# Editing an antibody Fv against a UBC core domain

The target was a UBC core domain-containing protein from Dikarya: MALSLVLGTLRIECGDNYPDVPPVISFVSKVNLSFVGPNGKVDPMKLPVLANWIPASTLETILVHMRREMAGAHNRKLPQPPEGSVY

The starting binder was an antibody Fv: VH: QVQLVQSGAEVRKPGASVKVSCKASGDSFSTQALSWVRQAPGQGLEWMGGILPVLEMINYAQAFQGRVTITANESTSTAYMELSSLRSEDTAIYYCARRRSLLSGFKYWGAGTLVTVSS VL: DIQMTQSPSTLSASIGDRVTITCRASEGINNMLAWYQQKPGKAPKLLIYKASTLDSGAPSRFSGSGSGTDFTLTISSLQPDDFATYYCQQLVVFPSTFGGGTKLEIK

In silico complex, binder last:
Amino acid sequence: MALSLVLGTLRIECGDNYPDVPPVISFVSKVNLSFVGPNGKVDPMKLPVLANWIPASTLETILVHMRREMAGAHNRKLPQPPEGSVY
Amino acid sequence: QVQLVQSGAEVRKPGASVKVSCKASGDSFSTQALSWVRQAPGQGLEWMGGILPVLEMINYAQAFQGRVTITANESTSTAYMELSSLRSEDTAIYYCARRRSLLSGFKYWGAGTLVTVSS
Amino acid sequence: DIQMTQSPSTLSASIGDRVTITCRASEGINNMLAWYQQKPGKAPKLLIYKASTLDSGAPSRFSGSGSGTDFTLTISSLQPDDFATYYCQQLVVFPSTFGGGTKLEIK
């Protein structure tokens, strides 16, 4: 079942094979984070919950893991794009 | 099971501000979207804004942009909505509502807070 | 913003009737649509989410269908407890807009 959600700055796309495959997650607002590529897409290989996806995982689990990665020392040090900038 | 307990009724004069609280019991406060919805007497439901606390993501309906401020305190599981520059048209019941999961509808609703704006 | 248009705005029906209420989105919302029942002086009660999933707290006579832009709520056999106002809501993007409501009255 294909689903699409925009929650503030996050876009979450659950494809037809969700939850057997992970959702595609992207930022609408520009961010500088170690697990986010230049087009705003979360790189699934750089966020362990996505890299090691299991169908029992929830969207909420992804959000908790994202917060944890954002709070990591290397991400906290990154300069962020101007507030309100978008891709 | 989640309960949403809202602060009590408020009376204000035009031009003032009001801040309504919504305390959630249970778990999952941080990861679920919480919204503020108002209903003027005899009218429909109007979505005002929402917050996803885990990532501090906030969005406001355009009609309230600049007048509404939504915040959350994760340690107390409490969300707040402050509406400024009040007018008589802002007289309404203000609800907080929360999803059970990000793919569900708003299962949990507060009982509502009546805000009356009169001179 | 995605606009949600409900019809009819008011509906009169008799106990036992099959009732349908419609909701149309101004752009595609997949199946991210919820239905609520509201009685006077009470908060809304969730009936249906994801367009067709019945909430555990809702009676089985309620059902939902549709995807994309056109959605329906059906009550298979109207009961006295069902006289209320019904709202749809899209949950795909902020602002998470509601339909204008449908008041279901006893005939």
């Amino acid at each position: 079942m294909a689903l699409s959600l925009v929650l503030g700055t996050l876009r979450i796309e659950c494809g037809d094979n969700y939850p057997d495959v992970p959702p595609v997650i992207s930022f609408v607002s520009k961010v500088n984070l170690s697990f986010v590529g230049p087009n705003g897409k979360v790189d699934p290989m750089k966020l362990p919950v996505l890299a090691n996806w299991i169908p029992a995982s929830t969207l909420e689990t992804i959000l908790v893991h994202m917060r944890r990665e954002m709070a990591g020392a290397h991400n906290r040090k990154l300069p962020q794009p101007p507030e309100g900038s978008v891709y | 099971q989640v309960q949403l307990v809202q602060s009590g009724a408020e009376v204000r004069k035009p031009g003032a501000s009001v801040k309504v609280s919504c305390k959630a019991s249970g778990d999952s406060f941080s990861t679920q979207a919480l919204s503020w919805v108002r209903q003027a007497p005899g009218q429909g439901l109007e979505w005002m804004g929402g917050i996803l606390p885990v990532l501090e993501m906030i969005n406001y309906a355009q009609a309230f942009q600049g007048r509404v401020t939504i915040t959350a305190n994760e340690s107390t599981s409490t969300a707040y909505m402050e509406l400024s520059s009040l007018r008589s048209e802002d007289t309404a019941i203000y609800y907080c509502a929360r999803r059970r999961s990000l793919l569900s509808g708003f299962k949990y609703w507060g009982a509502g807070t009546l805000v009356t704006v009169s001179s | 913003d995605i606009q949600m248009t409900q019809s009819p705005s008011t509906l009169s029906a008799s106990i036992g009737d099959r009732v349908t209420i419609t909701c149309r989105a101004s752009e595609g919302i997949n199946n991210m649509l919820a239905w609520y029942q509201q009685k006077p002086g009470k908060a809304p009660k969730l009936l249906i989410y994801k367009a067709s999933t019945l909430d555990s707290g809702a009676p089985s006579r309620f059902s939902g269908s549709g995807s994309g832009t056109d959605f329906t709520l059906t009550i298979s056999s109207l009961q006295p407890d069902d006289f209320a106002t019904y709202y749809c809501q899209q949950l795909v993007v902020f602002p998470s807009t509601f339909g204008g409501g449908t008041k279901l009255e006893i005939k």

Binder residues are marked HC (heavy chain) or LC (light chain), and unmarked residues belong to the target. Numbering is sequential along each chain.

The site combined strands bearing Leu3, Leu5, Val6, Leu7 and Leu10 with a helical stretch where Leu59 and Leu63 lay beside the charged Glu60 and Arg67. The LC met the strand running from Leu3 to Leu7, while the HC spanned both parts. All structures and binding effects described here came from computational prediction, not laboratory testing. Each variant was compared with the reference, the best design up to that point.

## 1. HC L103D + LC F94H

With HC L103D + LC F94H, the predicted hold on the target was far looser. HC Leu103 in CDR-H3 had rested against Leu3 and Leu59, and LC Phe94 in CDR-L3 against Leu7 and Gly8. The variant could not be placed reliably. Polar replacements probably suited these leucines poorly, although neither edit was tested alone.

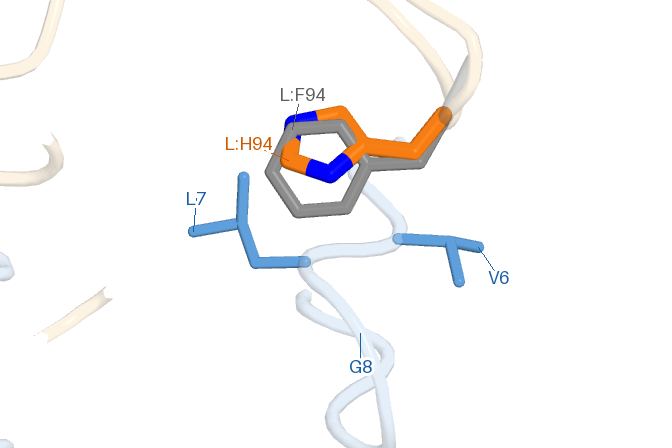
LC F94H laid onto the earlier pose near Val6, Leu7 and Gly8, with the old side chain gray, the new one orange and target residues blue. Dashes in these pictures mark polar contacts in a single prediction; the discussion ignores those that don't recur across predictions.

## 2. HC T31I + HC S101Q

HC T31I + HC S101Q was predicted to render the binder much less potent at binding. HC Thr31 in CDR-H1 had packed against Glu60, which HC Ser101 in CDR-H3 grazed. No dependable binding arrangement emerged, perhaps because larger side chains lacking hydroxyls were poor neighbors for the carboxylate.

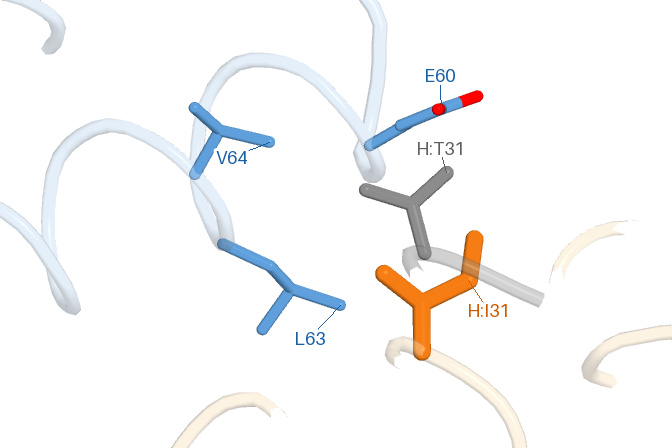
HC T31I with Glu60, Leu63 and Val64.

## 3. LC N30F

Swapped into the reference, LC N30F impaired predicted binding. LC Asn30 in CDR-L1 had only brushed Ala2, Leu3 and Ser4. With an aromatic ring there, the binder's placement became uncertain, so the contacts offered no explanation.

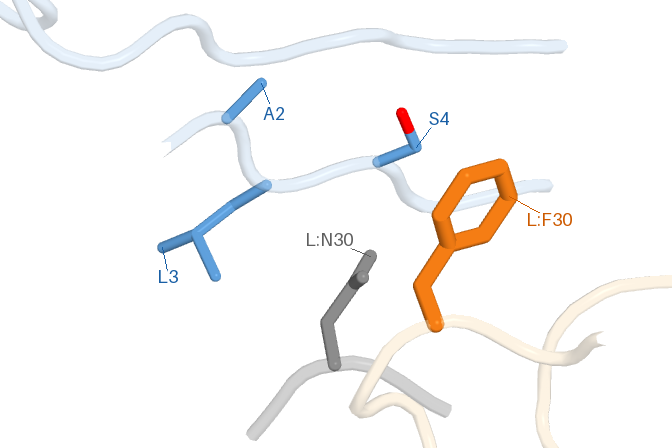
LC N30F with Ala2, Leu3 and Ser4.

## 4. HC A33T

Set against the reference, HC A33T showed superior computed binding. HC Ala33 in CDR-H1 had made no lasting contact, whereas threonine just reached Leu7. The larger side chain may have begun to fill a gap beside that leucine. This variant became the reference.

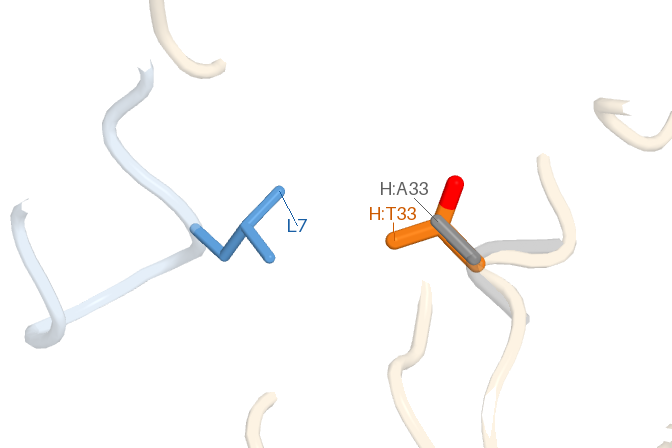
HC A33T with Leu7.

## 5. HC M57V + HC L102I

When HC M57V + HC L102I was introduced, the predicted verdict for binding was severe impairment. HC Met57 in CDR-H2 had covered Thr9 and Leu10. HC Leu102 in CDR-H3 had nestled among Leu7, Leu59, Glu60 and Leu63, with a backbone hydrogen bond to Glu60. No convincing complex remained. Both replacements were hydrophobic but branched near the backbone, suggesting a problem of shape.

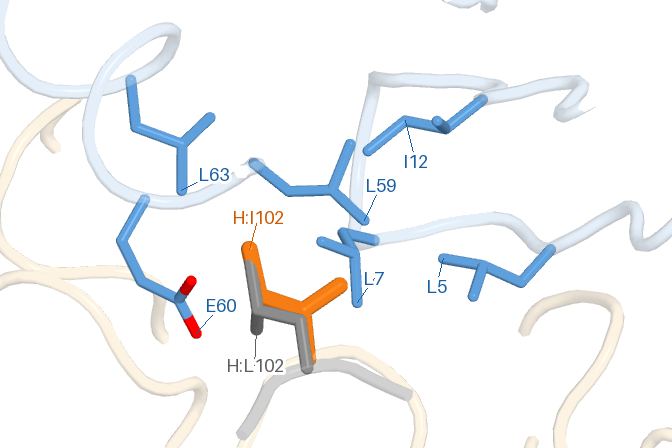
HC L102I with Leu5, Leu7, Ile12, Leu59, Glu60 and Leu63.

## 6. HC M57F

Carrying HC M57F, the binder formed a weaker modelled interaction than the reference. Phenylalanine met Thr9 and Leu10 just as methionine had, so the contacts did not explain the decline. A rigid ring may have fitted less comfortably than a flexible chain.

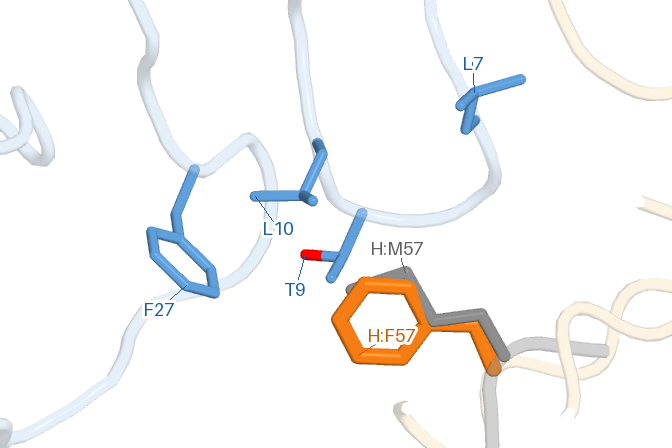
HC M57F with Leu7, Thr9, Leu10 and Phe27.

## 7. HC S30Y + LC L91P

After HC S30Y + LC L91P, the computed grip was much looser. HC Ser30 in CDR-H1 had lightly touched Arg67, as LC Leu91 in CDR-L3 had Leu5, and the variant had no trustworthy pose. Proline might have distorted the loop beside LC Val92, whose backbone bonded to Val6, or tyrosine might have crowded the helix.

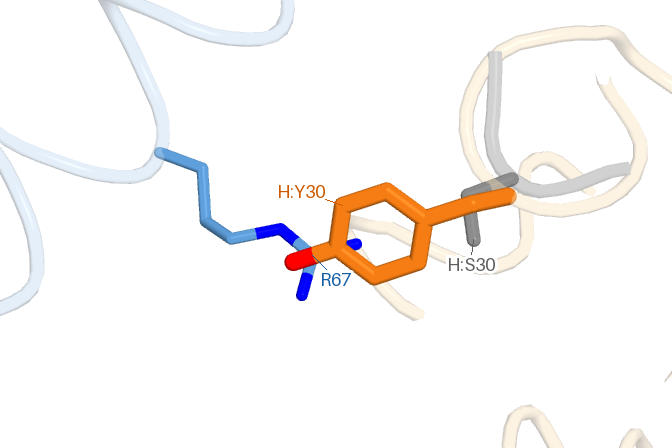
HC S30Y laid onto the earlier pose near Arg67.

## 8. HC M57W + HC L102W

HC M57W + HC L102W was expected to make binding far less potent. The original side chains had lain against Thr9 and Leu10, and between Leu7 and the helix, respectively. With tryptophans, the binder could not be confidently positioned, plausibly because one or both rings were too bulky.

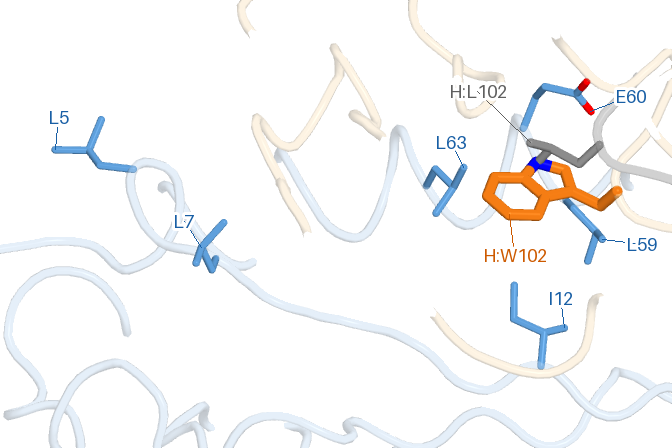
HC L102W with Leu5, Leu7, Ile12, Leu59, Glu60 and Leu63.

## 9. HC L55R

Placed in the reference, HC L55R greatly impaired modelled binding. HC Leu55 in CDR-H2 had leaned on Arg67, and no reliable arrangement survived its replacement. Leucine can pack along an arginine's hydrocarbon stem, whereas a second positive charge probably brought repulsion.

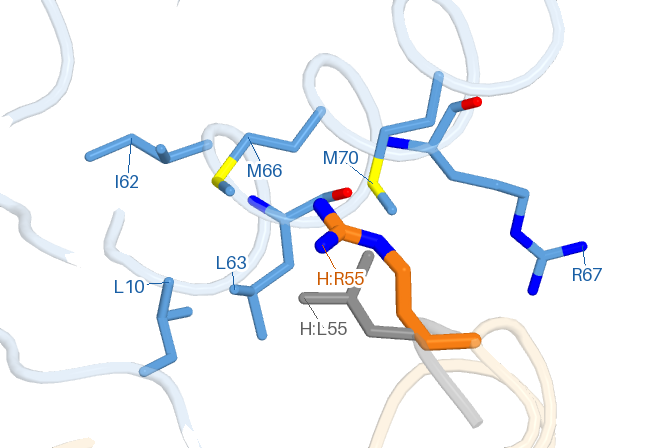
HC L55R laid onto the earlier pose near Leu10, Ile62, Leu63, Met66, Arg67 and Met70.

## 10. HC Q32N + HC R99M

Compared with the reference, HC Q32N + HC R99M was inferior in predicted binding. HC Gln32 in CDR-H1 had packed against Glu60 and hydrogen-bonded to it, but the shorter asparagine made no steady contact. In CDR-H3, methionine lost the glancing contacts of HC Arg99 with Leu5 and Leu7. HC Leu103 gained Leu5, while HC Leu102 lost Leu63 and its backbone bond to Glu60. That disturbance of CDR-H3 may have caused the decline.

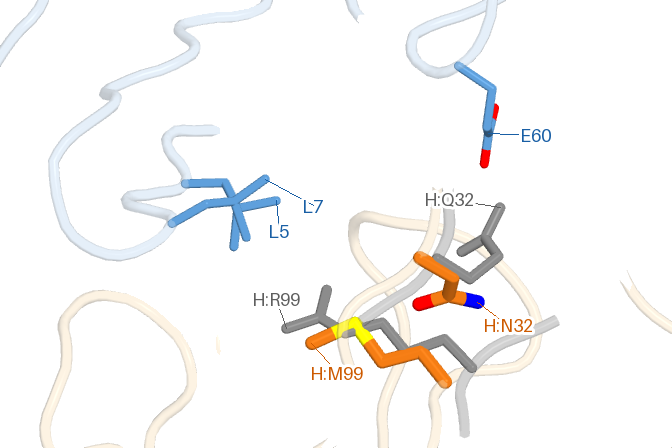
HC Q32N + HC R99M with Leu5, Leu7 and Glu60.

## 11. HC S30A + LC V92T

For HC S30A + LC V92T, the computed verdict on binding was improvement. HC Ala30 skimmed Arg67 as serine had. In CDR-L3, LC Thr92 kept the backbone-to-backbone bond with Val6 and replaced valine's packing against Ser4 with a hydrogen bond to that residue's backbone. LC Met32 gained Leu3, and LC Phe94 lost Gly8. A hydroxyl on a valine-sized side chain plausibly suited the strand, though its effect was not isolated. Both edits were carried forward.

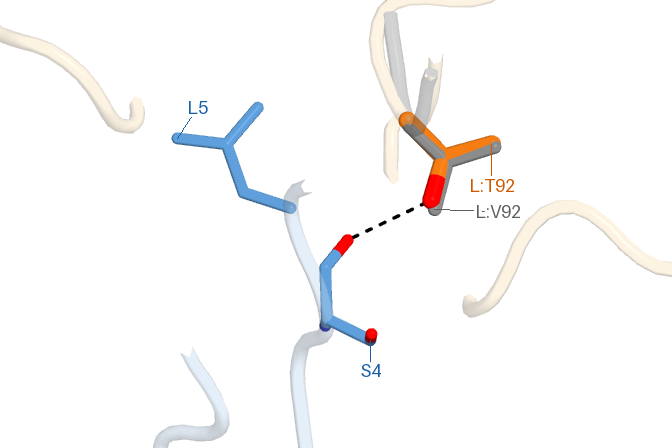
LC V92T with Ser4 and Leu5.

## 12. HC L102F + HC L103I

Bearing HC L102F + HC L103I, the binder formed a far weaker predicted interaction. HC Phe102 kept the leucine's packing partners and added Leu5, but lost the backbone bond to Glu60. HC Ile103 kept Leu3 and traded Leu59 for Leu5. Despite gains by HC Val54, HC Leu55 and LC Phe94, HC Leu52 lost Leu7 and Leu63, and HC Gln32 stopped packing against Glu60. The new contacts apparently could not offset a disturbed center.

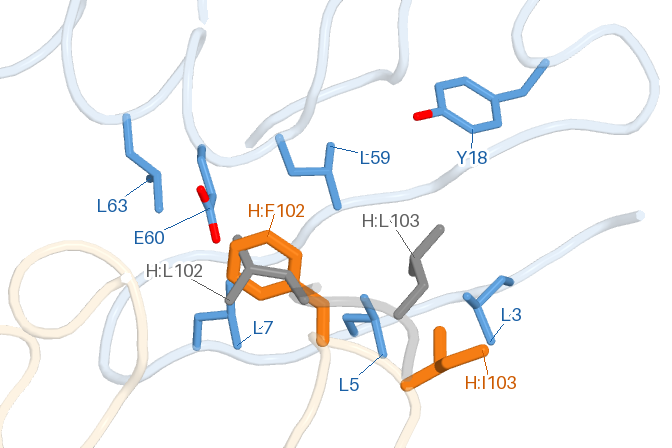
HC L102F + HC L103I with Leu3, Leu5, Leu7, Tyr18, Leu59, Glu60 and Leu63.

## 13. HC L102V + HC L103V

HC L102V + HC L103V left the modelled hold far looser. The two leucines had bridged strand and helix, and with valines no credible pose was found. The shorter side chains probably could not span that hydrophobic surface.

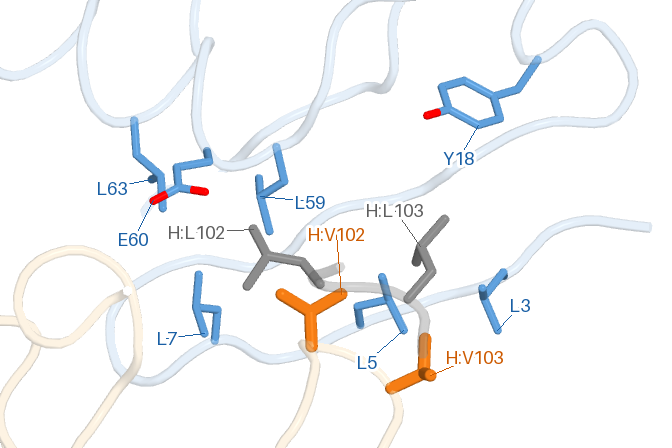
HC L102V + HC L103V with Leu3, Leu5, Leu7, Tyr18, Leu59, Glu60 and Leu63.

## 14. HC L52V

HC L52V was predicted to make the binder less potent at binding. HC Leu52 in CDR-H2 had contacted both Leu7 and Leu63, but valine, one carbon shorter, retained only Leu7. LC Lys50 also lost its packing against Leu3. Reaching the helix from HC position 52 seemed to matter.

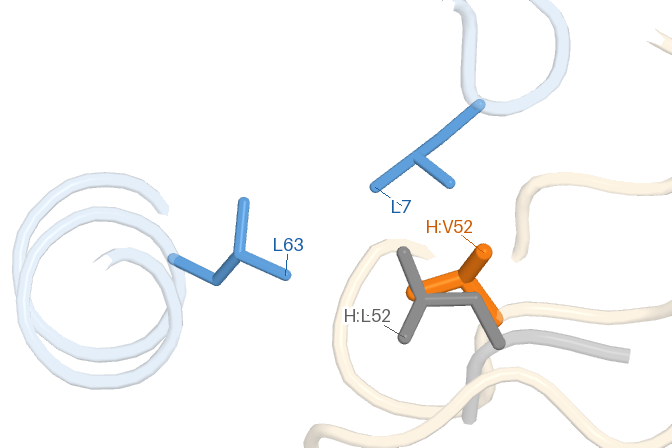
HC L52V with Leu7 and Leu63.

## 15. HC Q32T + LC N30F

Swapped into the reference, HC Q32T + LC N30F boosted predicted binding. LC Asn30 had by now packed against Ser4, and phenylalanine extended this to the hydrophobic Leu3. HC Thr32 merely grazed Glu60, giving up glutamine's hydrogen bond, while HC Leu52 lost Leu7 and LC Lys50 lost Leu3. Since LC N30F alone had fared worse in variant 3, its value may have depended on its partner or on the intervening edits. Both edits entered the reference.

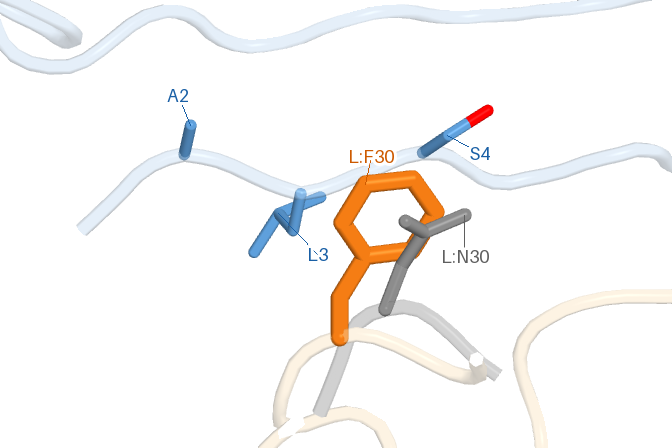
LC N30F with Ala2, Leu3 and Ser4.

## 16. HC V54I + HC F106D

Against the reference, HC V54I + HC F106D was superior in computed binding. In CDR-H2, HC Ile54 kept valine's contacts with Leu63 and Arg67 and added Val64. HC position 106 in CDR-H3 had no steady target contact before or after. HC Thr33 settled against Leu7 as HC Leu102 left it, HC Leu55 gained Met70, and HC Leu103 gained Leu5. Fuller coverage of the helix was a plausible cause, though the aspartate might have acted indirectly. Both edits were kept.

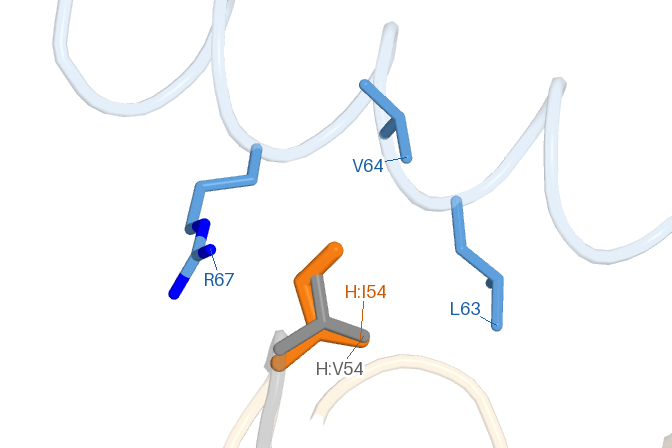
HC V54I with Leu63, Val64 and Arg67.

## 17. HC T33V + LC V93A

With HC T33V + LC V93A introduced, the predicted verdict for binding was essentially no change. HC Val33 packed against Leu7 like the similarly shaped threonine, while LC Ala93 in CDR-L3 only brushed Val6, where valine had packed. The effects were either small or offsetting, and the reference was retained.

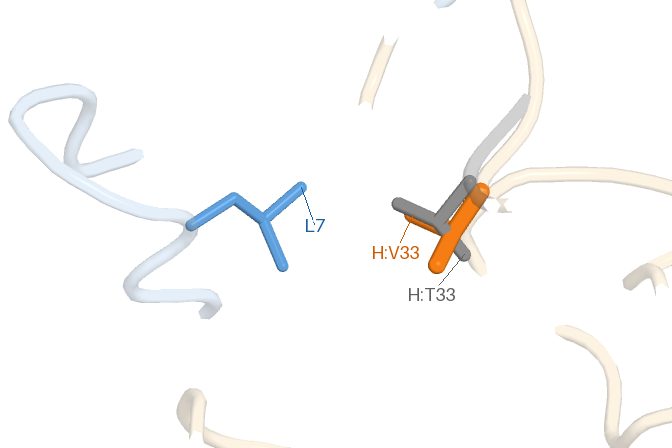
HC T33V with Leu7.

## The final design

The best design was variant 16, whose predicted binding far exceeded that of the start. It carried S30A + Q32T + A33T + V54I + F106D in the HC and N30F + V92T in the LC.

Its sequence was: VH: QVQLVQSGAEVRKPGASVKVSCKASGDSFATTTLSWVRQAPGQGLEWMGGILPILEMINYAQAFQGRVTITANESTSTAYMELSSLRSEDTAIYYCARRRSLLSGDKYWGAGTLVTVSS VL: DIQMTQSPSTLSASIGDRVTITCRASEGIFNMLAWYQQKPGKAPKLLIYKASTLDSGAPSRFSGSGSGTDFTLTISSLQPDDFATYYCQQLTVFPSTFGGGTKLEIK

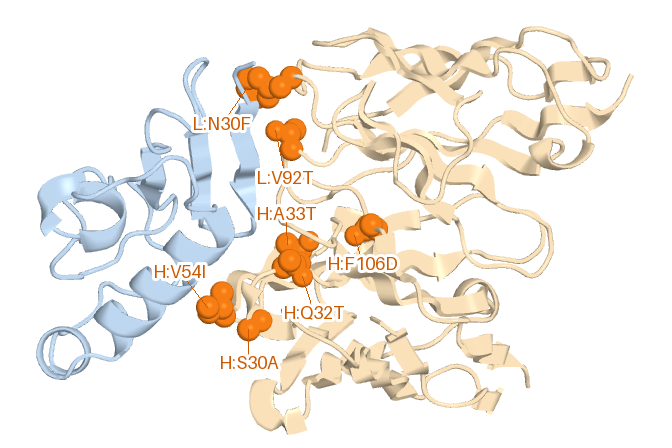
The final complex, with the target pale blue, the binder pale orange and side chains that differ from the start as orange spheres.

## What the target favored

The predictions favored closely fitted aliphatic side chains between strand and helix. HC Leu102 and HC Leu103 formed the center, covering Leu3, Leu5, Leu59 and Leu63, with a backbone bond to Glu60. Every variant that altered either fared far worse, although each contained a second edit. Around them, the predictions preferred leucine at HC 52 and 55, flexible methionine at HC 57, and a threonine-sized residue at HC 33 against Leu7. HC Ile54, HC Thr31 and a salt bridge from framework HC Glu74 to Arg67 completed the helix contacts.

Along the first strand, the favored design combined hydrogen bonding with hydrophobic cover. LC Thr92 bonded to the Ser4 backbone, and both it and LC Phe94 paired with the Val6 backbone. LC Phe94 also covered Leu7, and LC Phe30 lay over Leu3, though the latter was favored only in combination.

The predictions argued against a positive charge at HC 55 beside Arg67 and against shortening HC Leu52. Less directly, the paired edits cautioned against polar replacements facing the target's leucines, proline at LC 91, and aromatic or β-branched substitutes for the central leucines.